# Mutating a minibinder against a DUF302 domain-containing protein

The target was a bacterial DUF302 domain-containing protein.

Target sequence: MRLYLLEDFTSDQITAITSRLNEMELAGAMEGIYWLPCPQELLSDVQKDHTEECGPHCMAVEINGTELRMELLVRARNKLRCECVSYASPELRAHMIKYIDDMLTELDIYV

Starting binder sequence: RFFSEEIRFLLRELRSFVRENDDIEEVEEFMRFLIRSVEDPEEAERLKEIARRVLFRLLAGFEEDEEEERIRAQ

A model of the two together, with the target as the first chain:
């Protein structure tokens, strides 16, 4: 599995991150799971073709203890198993990592 | 890993539900429902860890020694 892993957050930092993700309405039904939408223009051709039926396409973020993990697999929220579920391109991966890093910077969190 | 008969039953139900359902939101809701039904806090936490691993990695069943690639910020 390919992940973006950030660790050793303080409890105050975890609280700030969690509050921000909840304000953005990204929380899934399971505690500690968030679904970050992927920009449509950075999806693969298959993913773009599948957006109406399988989308939206997202990356899963897990907050667990003092860690944040973002899976680099692009998932479709309406279709657990599909050919459109695949690892992000280098460009999409860089965009989503930057999104996380920028959010942390806005919260004054430096890892 | 050993579990009580209750937890083993819940794990079979979870596996069956995930196999039969393609909607991630419904799978998440079912997982939350199962976890909340467990009275023993230690067993509930173990079930939650398994459920998150299933949900987060949705590609296969449980495998030993899964390798992770890490990208550190810095």
């Amino acid at each position: 599995m390919r992940l973006y892993l950030l660790e050793d957050f303080t409890s105050d930092q975890i609280t700030a991150i969690t509050s921000r993700l909840n304000e953005m309405e990204l929380a899934g039904a399971m505690e500690g799971i968030y679904w970050l939408p992927c920009p449509q223009e950075l999806l693969s051709d298959v993913q773009k073709d599948h957006t109406e039926e399988c989308g939206p396409h997202c990356m899963a973020v897990e907050i667990n203890g003092t860690e944040l993990r973002m899976e680099l697999l692009v998932r479709a929220r309406n279709k657990l198993r599909c050919e459109c579920v695949s690892y992000a391109s280098p460009e999409l991966r860089a965009h989503m990592i930057k999104y996380i890093d920028d959010m942390l910077t806005e919260l004054d969190i430096y890892v | 890993r050993f579990f009580s008969e209750e937890i083993r039953f819940l794990l079979r139900e979870l596996r069956s539900f995930v196999r039969e359902n393609d909607d991630i939101e419904e799978v998440e809701e079912f997982m939350r429902f199962l976890i909340r039904s467990v009275e023993d806090p230690e067993e509930a936490e173990r079930l939650k860890e398994i459920a998150r691993r299933v949900l987060f990695r949705l590609l296969a069943g449980f495998e030993e020694d899964e390798e992770e690639e890490r990208i550190r910020a810095q």

All structures and binding outcomes described here were predicted by a model rather than measured.

## Round 1

In the binder, Ile24 was mutated to Leu, Arg52 to Lys and Glu63 to Asp. Predicted affinity rose sharply, and this design became the baseline.

Leu24, in the binder's second helix, lay against target Trp35, Arg75, Arg77 and Leu80, as isoleucine had. However, the backbone hydrogen bond with target Arg77 passed from binder position 24 to Glu25, and binder Asp23 now met target Asn78. Leucine branches farther from the backbone, which may have let this segment settle differently. In the third helix, Lys52 kept the salt bridge to target Glu62 but lost a hydrogen bond to target Asn64. Position 63 made no lasting contact in either form.

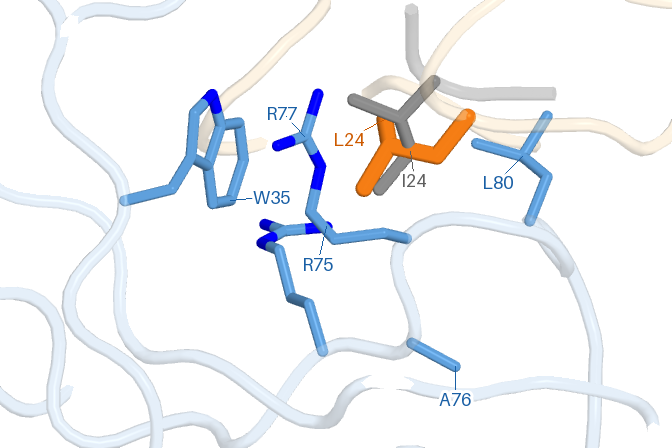
Binder Ile24 to Leu beside target Trp35, Arg75, Arg77 and Leu80, with the old side chain gray, the new one orange and target residues blue. Dashes in these pictures mark polar contacts in a single prediction; some don't hold up in repeat predictions, and the text doesn't count them.

## Round 2

Mutating binder Leu24 to Phe, Glu29 to Met and Ala51 to Arg was predicted to be very harmful. The variant could not be placed reliably, so its contacts were unknown. In the baseline, Glu29 rested on target Ala29 and Ala51 grazed target Met30. Extra bulk at position 24 or 51 may have crowded the interface.

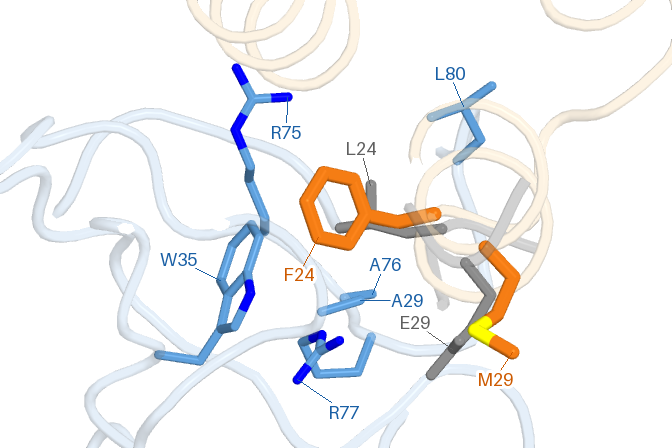
Binder Leu24 to Phe and Glu29 to Met, overlaid on the baseline pose near target Ala29, Trp35 and Leu80.

## Round 3

With binder Asp22 changed to Tyr and Leu24 to Val, predicted affinity fell steeply. No dependable binding geometry emerged. Asp22, in the loop before the second helix, had formed salt bridges with target Lys79 and Arg81, which neutral tyrosine could not replace. The shorter valine may also have underfilled the space beside target Trp35.

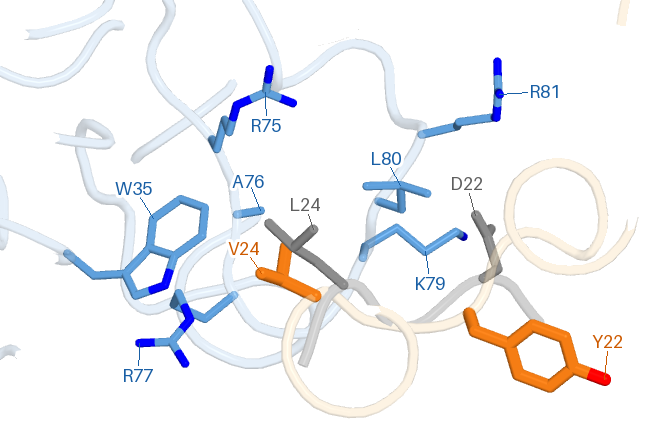
Binder Leu24 to Val and Asp22 to Tyr, with target Trp35, Lys79, Leu80 and Arg81.

## Round 4

Binder Asp23 to Leu, Glu25 to Gln and Lys48 to Arg together lowered predicted affinity greatly, and the binder's placement was uncertain. Glutamine removed the charge that had paired Glu25 with target Arg77, while leucine put a nonpolar group where Asp23 had met target Asn78. Arginine could in principle have preserved the salt bridge from position 48 to target Glu31. No single cause could be identified.

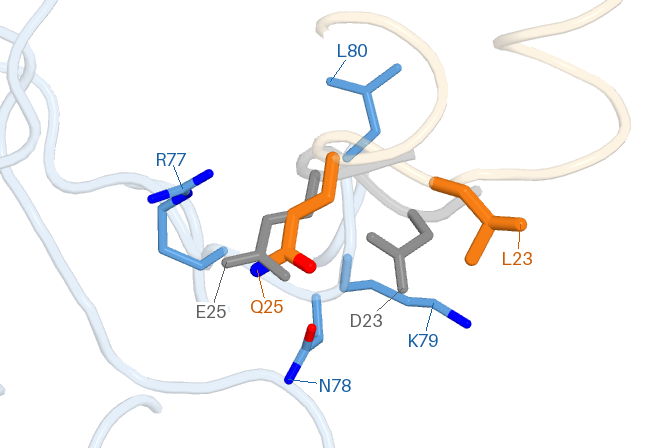
Binder Glu25 to Gln and Asp23 to Leu along target Arg77 through Leu80.

## Round 5

This round changed binder Leu24 to Tyr, Ala51 to Val and Arg57 to Ile. The set was predicted to be very harmful and gave no trustworthy complex. Ala51 and Arg57 had only brushed target Met30 and Met1, respectively. The likelier cause was therefore the large, polar-tipped ring replacing the well-surrounded Leu24.

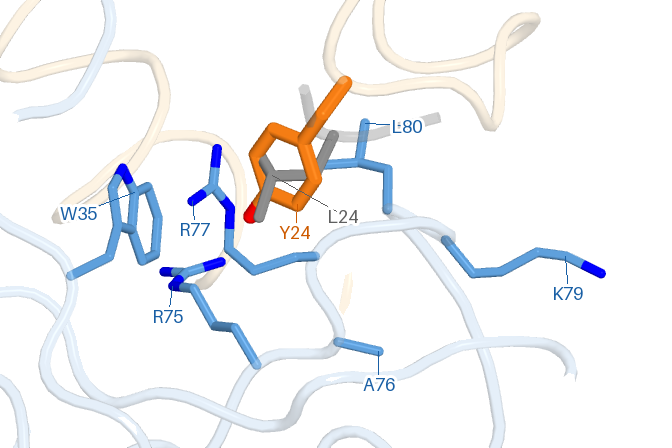
Binder Leu24 to Tyr among target Trp35, Arg75, Arg77 and Leu80.

## Round 6

Binder Asp23 was mutated to Glu, Glu28 to Leu and Arg57 to Val, and predicted affinity fell far below the baseline.

Glu28, in the second helix, had hydrogen-bonded to target Trp35 and the backbone of target Ala29, and formed a salt bridge with target Arg77. Leucine still touched target Met30 and Trp35 but made none of these polar bonds, which probably mattered. Glu23 only skimmed target Asn78, and Val57 had no stable partner. Backbone hydrogen bonds from binder Glu25 to target Arg77 and from binder Phe56 to target Arg75 also disappeared.

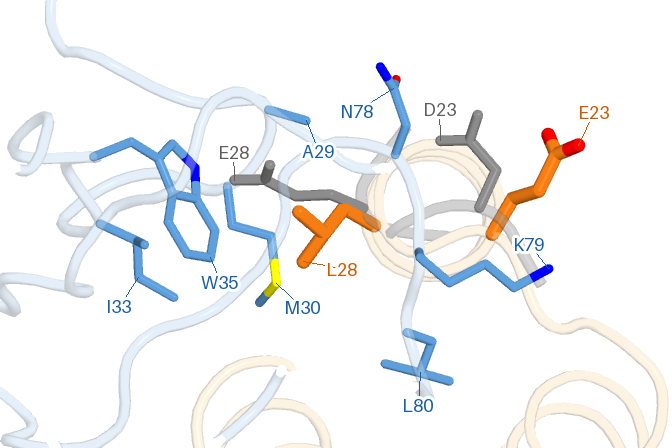
Binder Glu28 to Leu and Asp23 to Glu, with target Ala29, Met30, Trp35 and Asn78.

## Round 7

The binder mutations Asp23 to Leu, Arg32 to Gln and Phe56 to Met were predicted to be strongly harmful, leaving the binding mode unresolved. Phe56, in the third helix, had covered target strand residues Ile33, Ala60, Glu62 and Glu71, a surface that may suit a flat ring better than flexible methionine. The other mutations could have disturbed contacts with target Asn78 and Ala29.

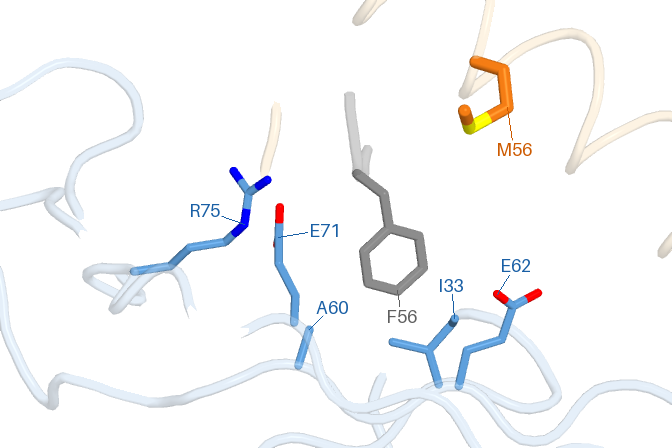
Binder Phe56 to Met, superimposed on the baseline pose by target Ile33, Ala60, Glu62 and Glu71.

## Round 8

Changing binder Asp22 to His, Asp23 to Glu and Leu55 to Val brought a large fall in predicted affinity. His22 retained the backbone hydrogen bond with target Leu80 but lost the salt bridges to target Lys79 and Arg81, suggesting that this basic loop favored an acidic partner. Glu23 still touched target Asn78, whereas Val55 lacked leucine's backbone hydrogen bond to target Arg75. New bonds from binder Asn21 to the target backbone evidently did not compensate.

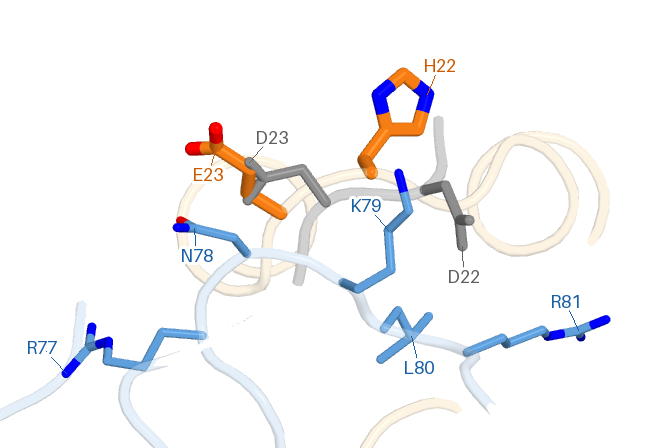
Binder Asp22 to His and Asp23 to Glu beside target Arg77 through Arg81.

## Round 9

Binder Asp22 to Ser, paired with Glu28 to Leu, was predicted to be severely harmful. The model found no convincing arrangement. Both mutations removed carboxylates that had engaged the target loop bearing Arg77, Lys79 and Arg81, so lost charge complementarity was a plausible cause.

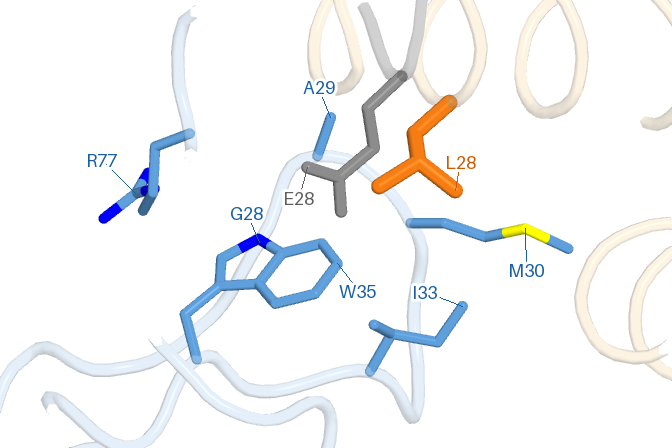
Binder Glu28 to Leu near target Ala29, Met30, Trp35 and Arg77.

## Round 10

When binder Leu24 was mutated to Met, Glu28 to Arg and Phe56 to Leu, predicted affinity fell heavily. The complex was too uncertain to interpret. Arginine reversed a charge that had faced target Arg77, possibly causing repulsion, while the other mutations reshaped the hydrophobic side chains that had met target Trp35 and Ile33.

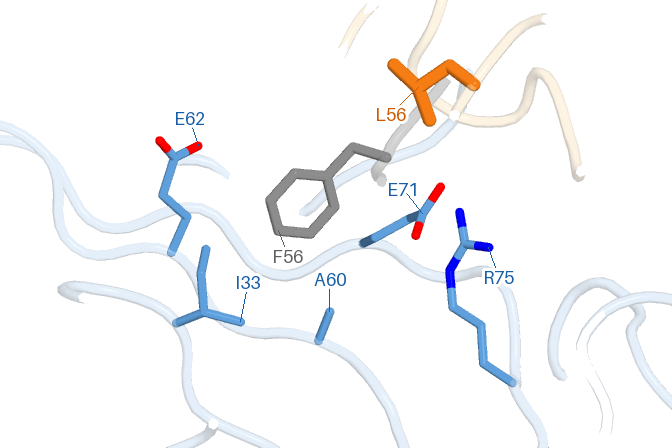
Binder Phe56 to Leu, overlaid on the baseline pose with target Ile33, Ala60, Glu62 and Glu71.

## Round 11

Binder Leu24 to Phe, Lys52 to Arg and Arg57 to Met were jointly predicted to be very harmful. Phe24 and Arg52 kept their predecessors' partners, and Met57 lost only a glancing contact with target Met1. Nearby, however, binder Asp23 left target Asn78, and binder Glu25 lost its backbone bond with target Arg77. The ring at position 24 may have fitted only by displacing its neighbors.

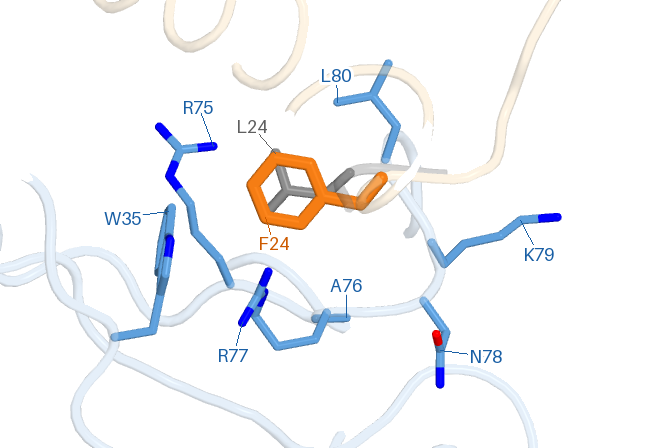
Binder Leu24 to Phe with target Trp35, Arg77, Asn78 and Leu80.

## Round 12

Binder Asp23 was mutated to Asn, Glu29 to Asn and Leu59 to Glu. Predicted affinity rose, and all three were carried into the new baseline.

Asp23 had simply rested against target Asn78, whereas Asn23 hydrogen-bonded to both its side chain and its backbone. An amide can donate as well as accept hydrogen bonds, which may explain the gain. Asn29 made looser contact with target Ala29, and Glu59 traded packing against target Leu80 for faint contacts with target Leu73, Arg75 and Tyr87. Binder Ile35 also reached target Met30.

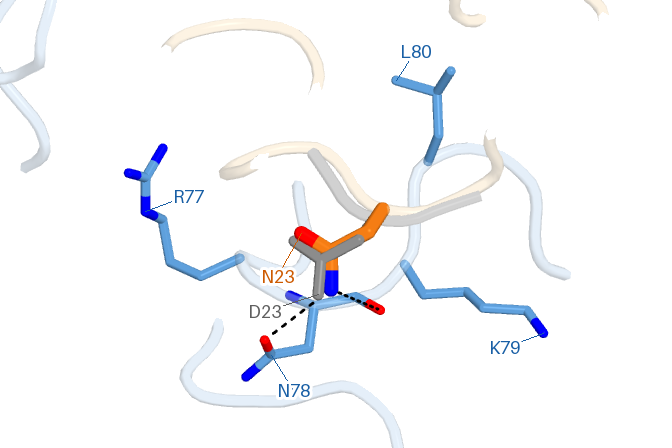
Binder Asp23 to Asn next to target Arg77, Asn78 and Lys79.

## Round 13

Mutating binder Lys48 to Leu and Glu59 to Gly was predicted to be helpful, and the baseline took on both. Position 48, in the third helix, exchanged a salt bridge with target Glu31 for nonpolar contact with target Met30, while binder Leu55 settled against target Ile33. Broader hydrophobic packing may have outweighed the lost ion pair. Gly59 remained marginal beside target Leu73 and Arg75, so its contribution was unclear.

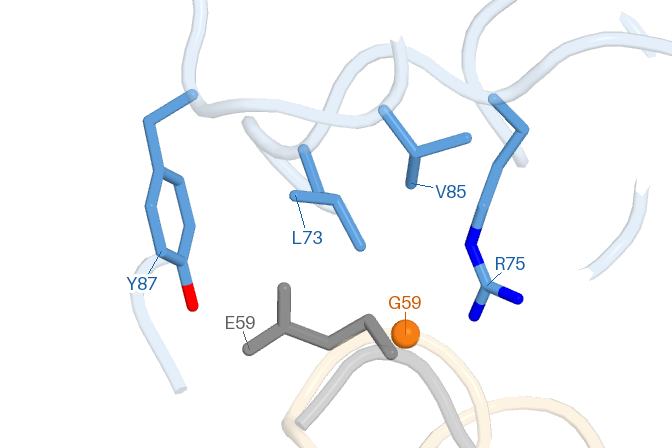
Binder Glu59 to Gly near target Leu73, Arg75, Val85 and Tyr87.

## Round 14

After binder Glu28 was changed to Asp, Leu48 to Met and Leu58 to Arg, predicted affinity fell. Asp28 still hydrogen-bonded to target Ala29 and Trp35 but lost the salt bridge to target Arg77, probably through shorter reach. Met48 and Arg58 gave up the leucines' contacts with target Met30 and Leu80, respectively, so reduced hydrophobic packing may have contributed too.

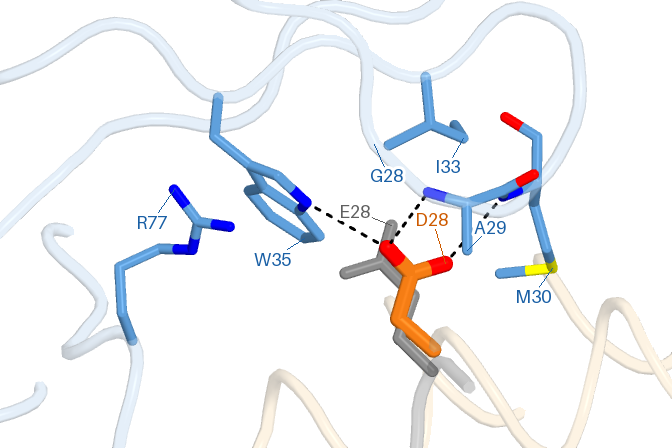
Binder Glu28 to Asp with target Ala29, Met30, Trp35 and Arg77.

## Round 15

Binder Leu24 to Trp and Arg32 to Ile produced a steep fall in predicted affinity. Trp24 kept leucine's partners and added a hydrogen bond to the backbone of target Ala76, while Ile32 stayed against target Ala29. Yet binder Asp22 lost its salt bridge with target Lys79, and binder Asn23 a hydrogen bond with target Asn78. A large ring again seemed to unsettle the adjacent loop.

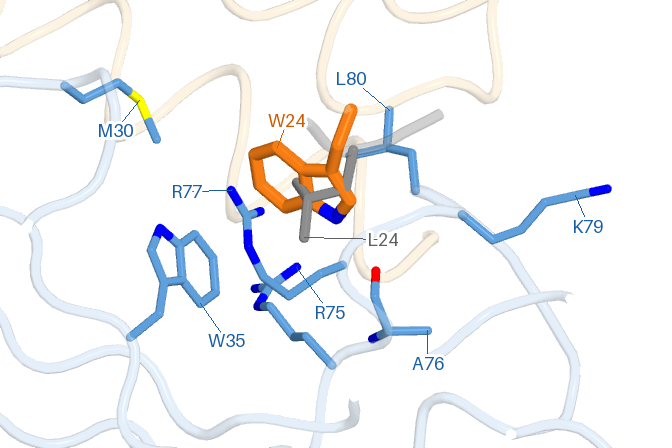
Binder Leu24 to Trp amid target Trp35, Ala76, Arg77 and Leu80.

## Round 16

Binder Glu25 to Ala and Arg36 to Lys were predicted to be harmless but offered no clear gain, so the baseline stood. Ala25 lost the salt bridge to target Arg77 while preserving the backbone bond and packing, suggesting that this charge was dispensable. Neither residue at position 36 engaged the target consistently.

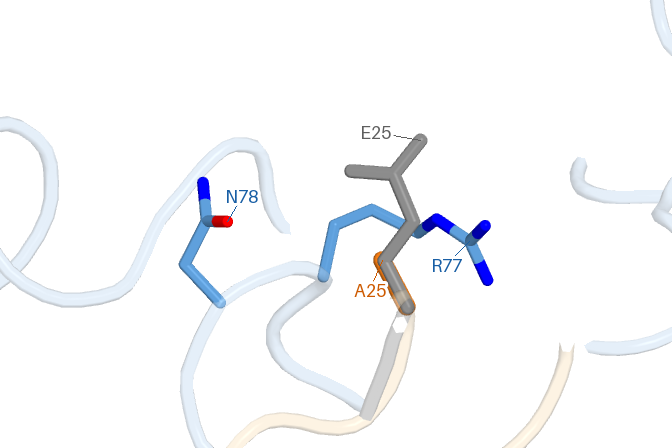
Binder Glu25 to Ala beside target Arg77 and Asn78.

## The resulting design and the target's preferences

The best design came from round 13, with predicted affinity far above that of the starting binder. It carried Asp23 to Asn, Ile24 to Leu, Glu29 to Asn, Lys48 to Leu, Arg52 to Lys, Leu59 to Gly and Glu63 to Asp.

Final binder sequence: RFFSEEIRFLLRELRSFVRENDNLEEVENFMRFLIRSVEDPEEAERLLEIAKRVLFRLGAGFDEDEEEERIRAQ

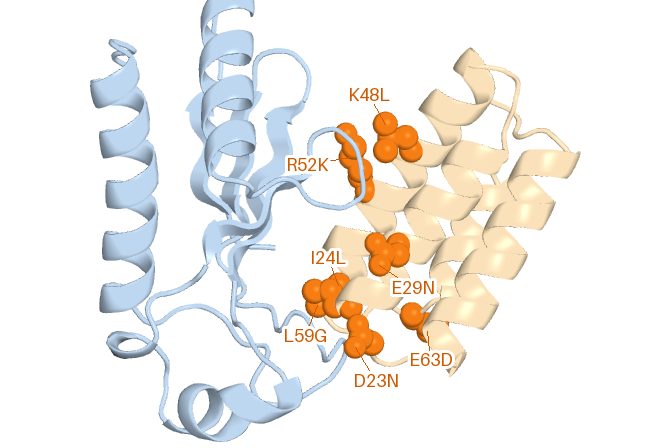
The final complex, with the target pale blue, the binder pale orange and side chains differing from the start as orange spheres.

Because mutations always came in groups, preferences at single positions remained inferences. Against target Trp35 and the basic loop from Arg75 to Arg81, the predictions favored a binder with acidic Asp22, a hydrogen-bonding amide at Asn23, a medium aliphatic side chain at Leu24 and the long carboxylate of Glu28. Binder position 25 appeared to need its backbone bond more than its charge.

Across target Met30, Ile33 and the neighboring strands, the predictions favored hydrophobic cover from binder Leu48, Leu55 and aromatic Phe56, with Lys52 alongside. Binder Leu58 extended that cover to target Leu80.

The predictions disfavored designs that removed the binder's acids at 22 or 28, shortened Glu28, or replaced Phe56 or Leu24. Aromatic rings at position 24 called for particular caution, since they could keep their own contacts while neighboring residues lost theirs.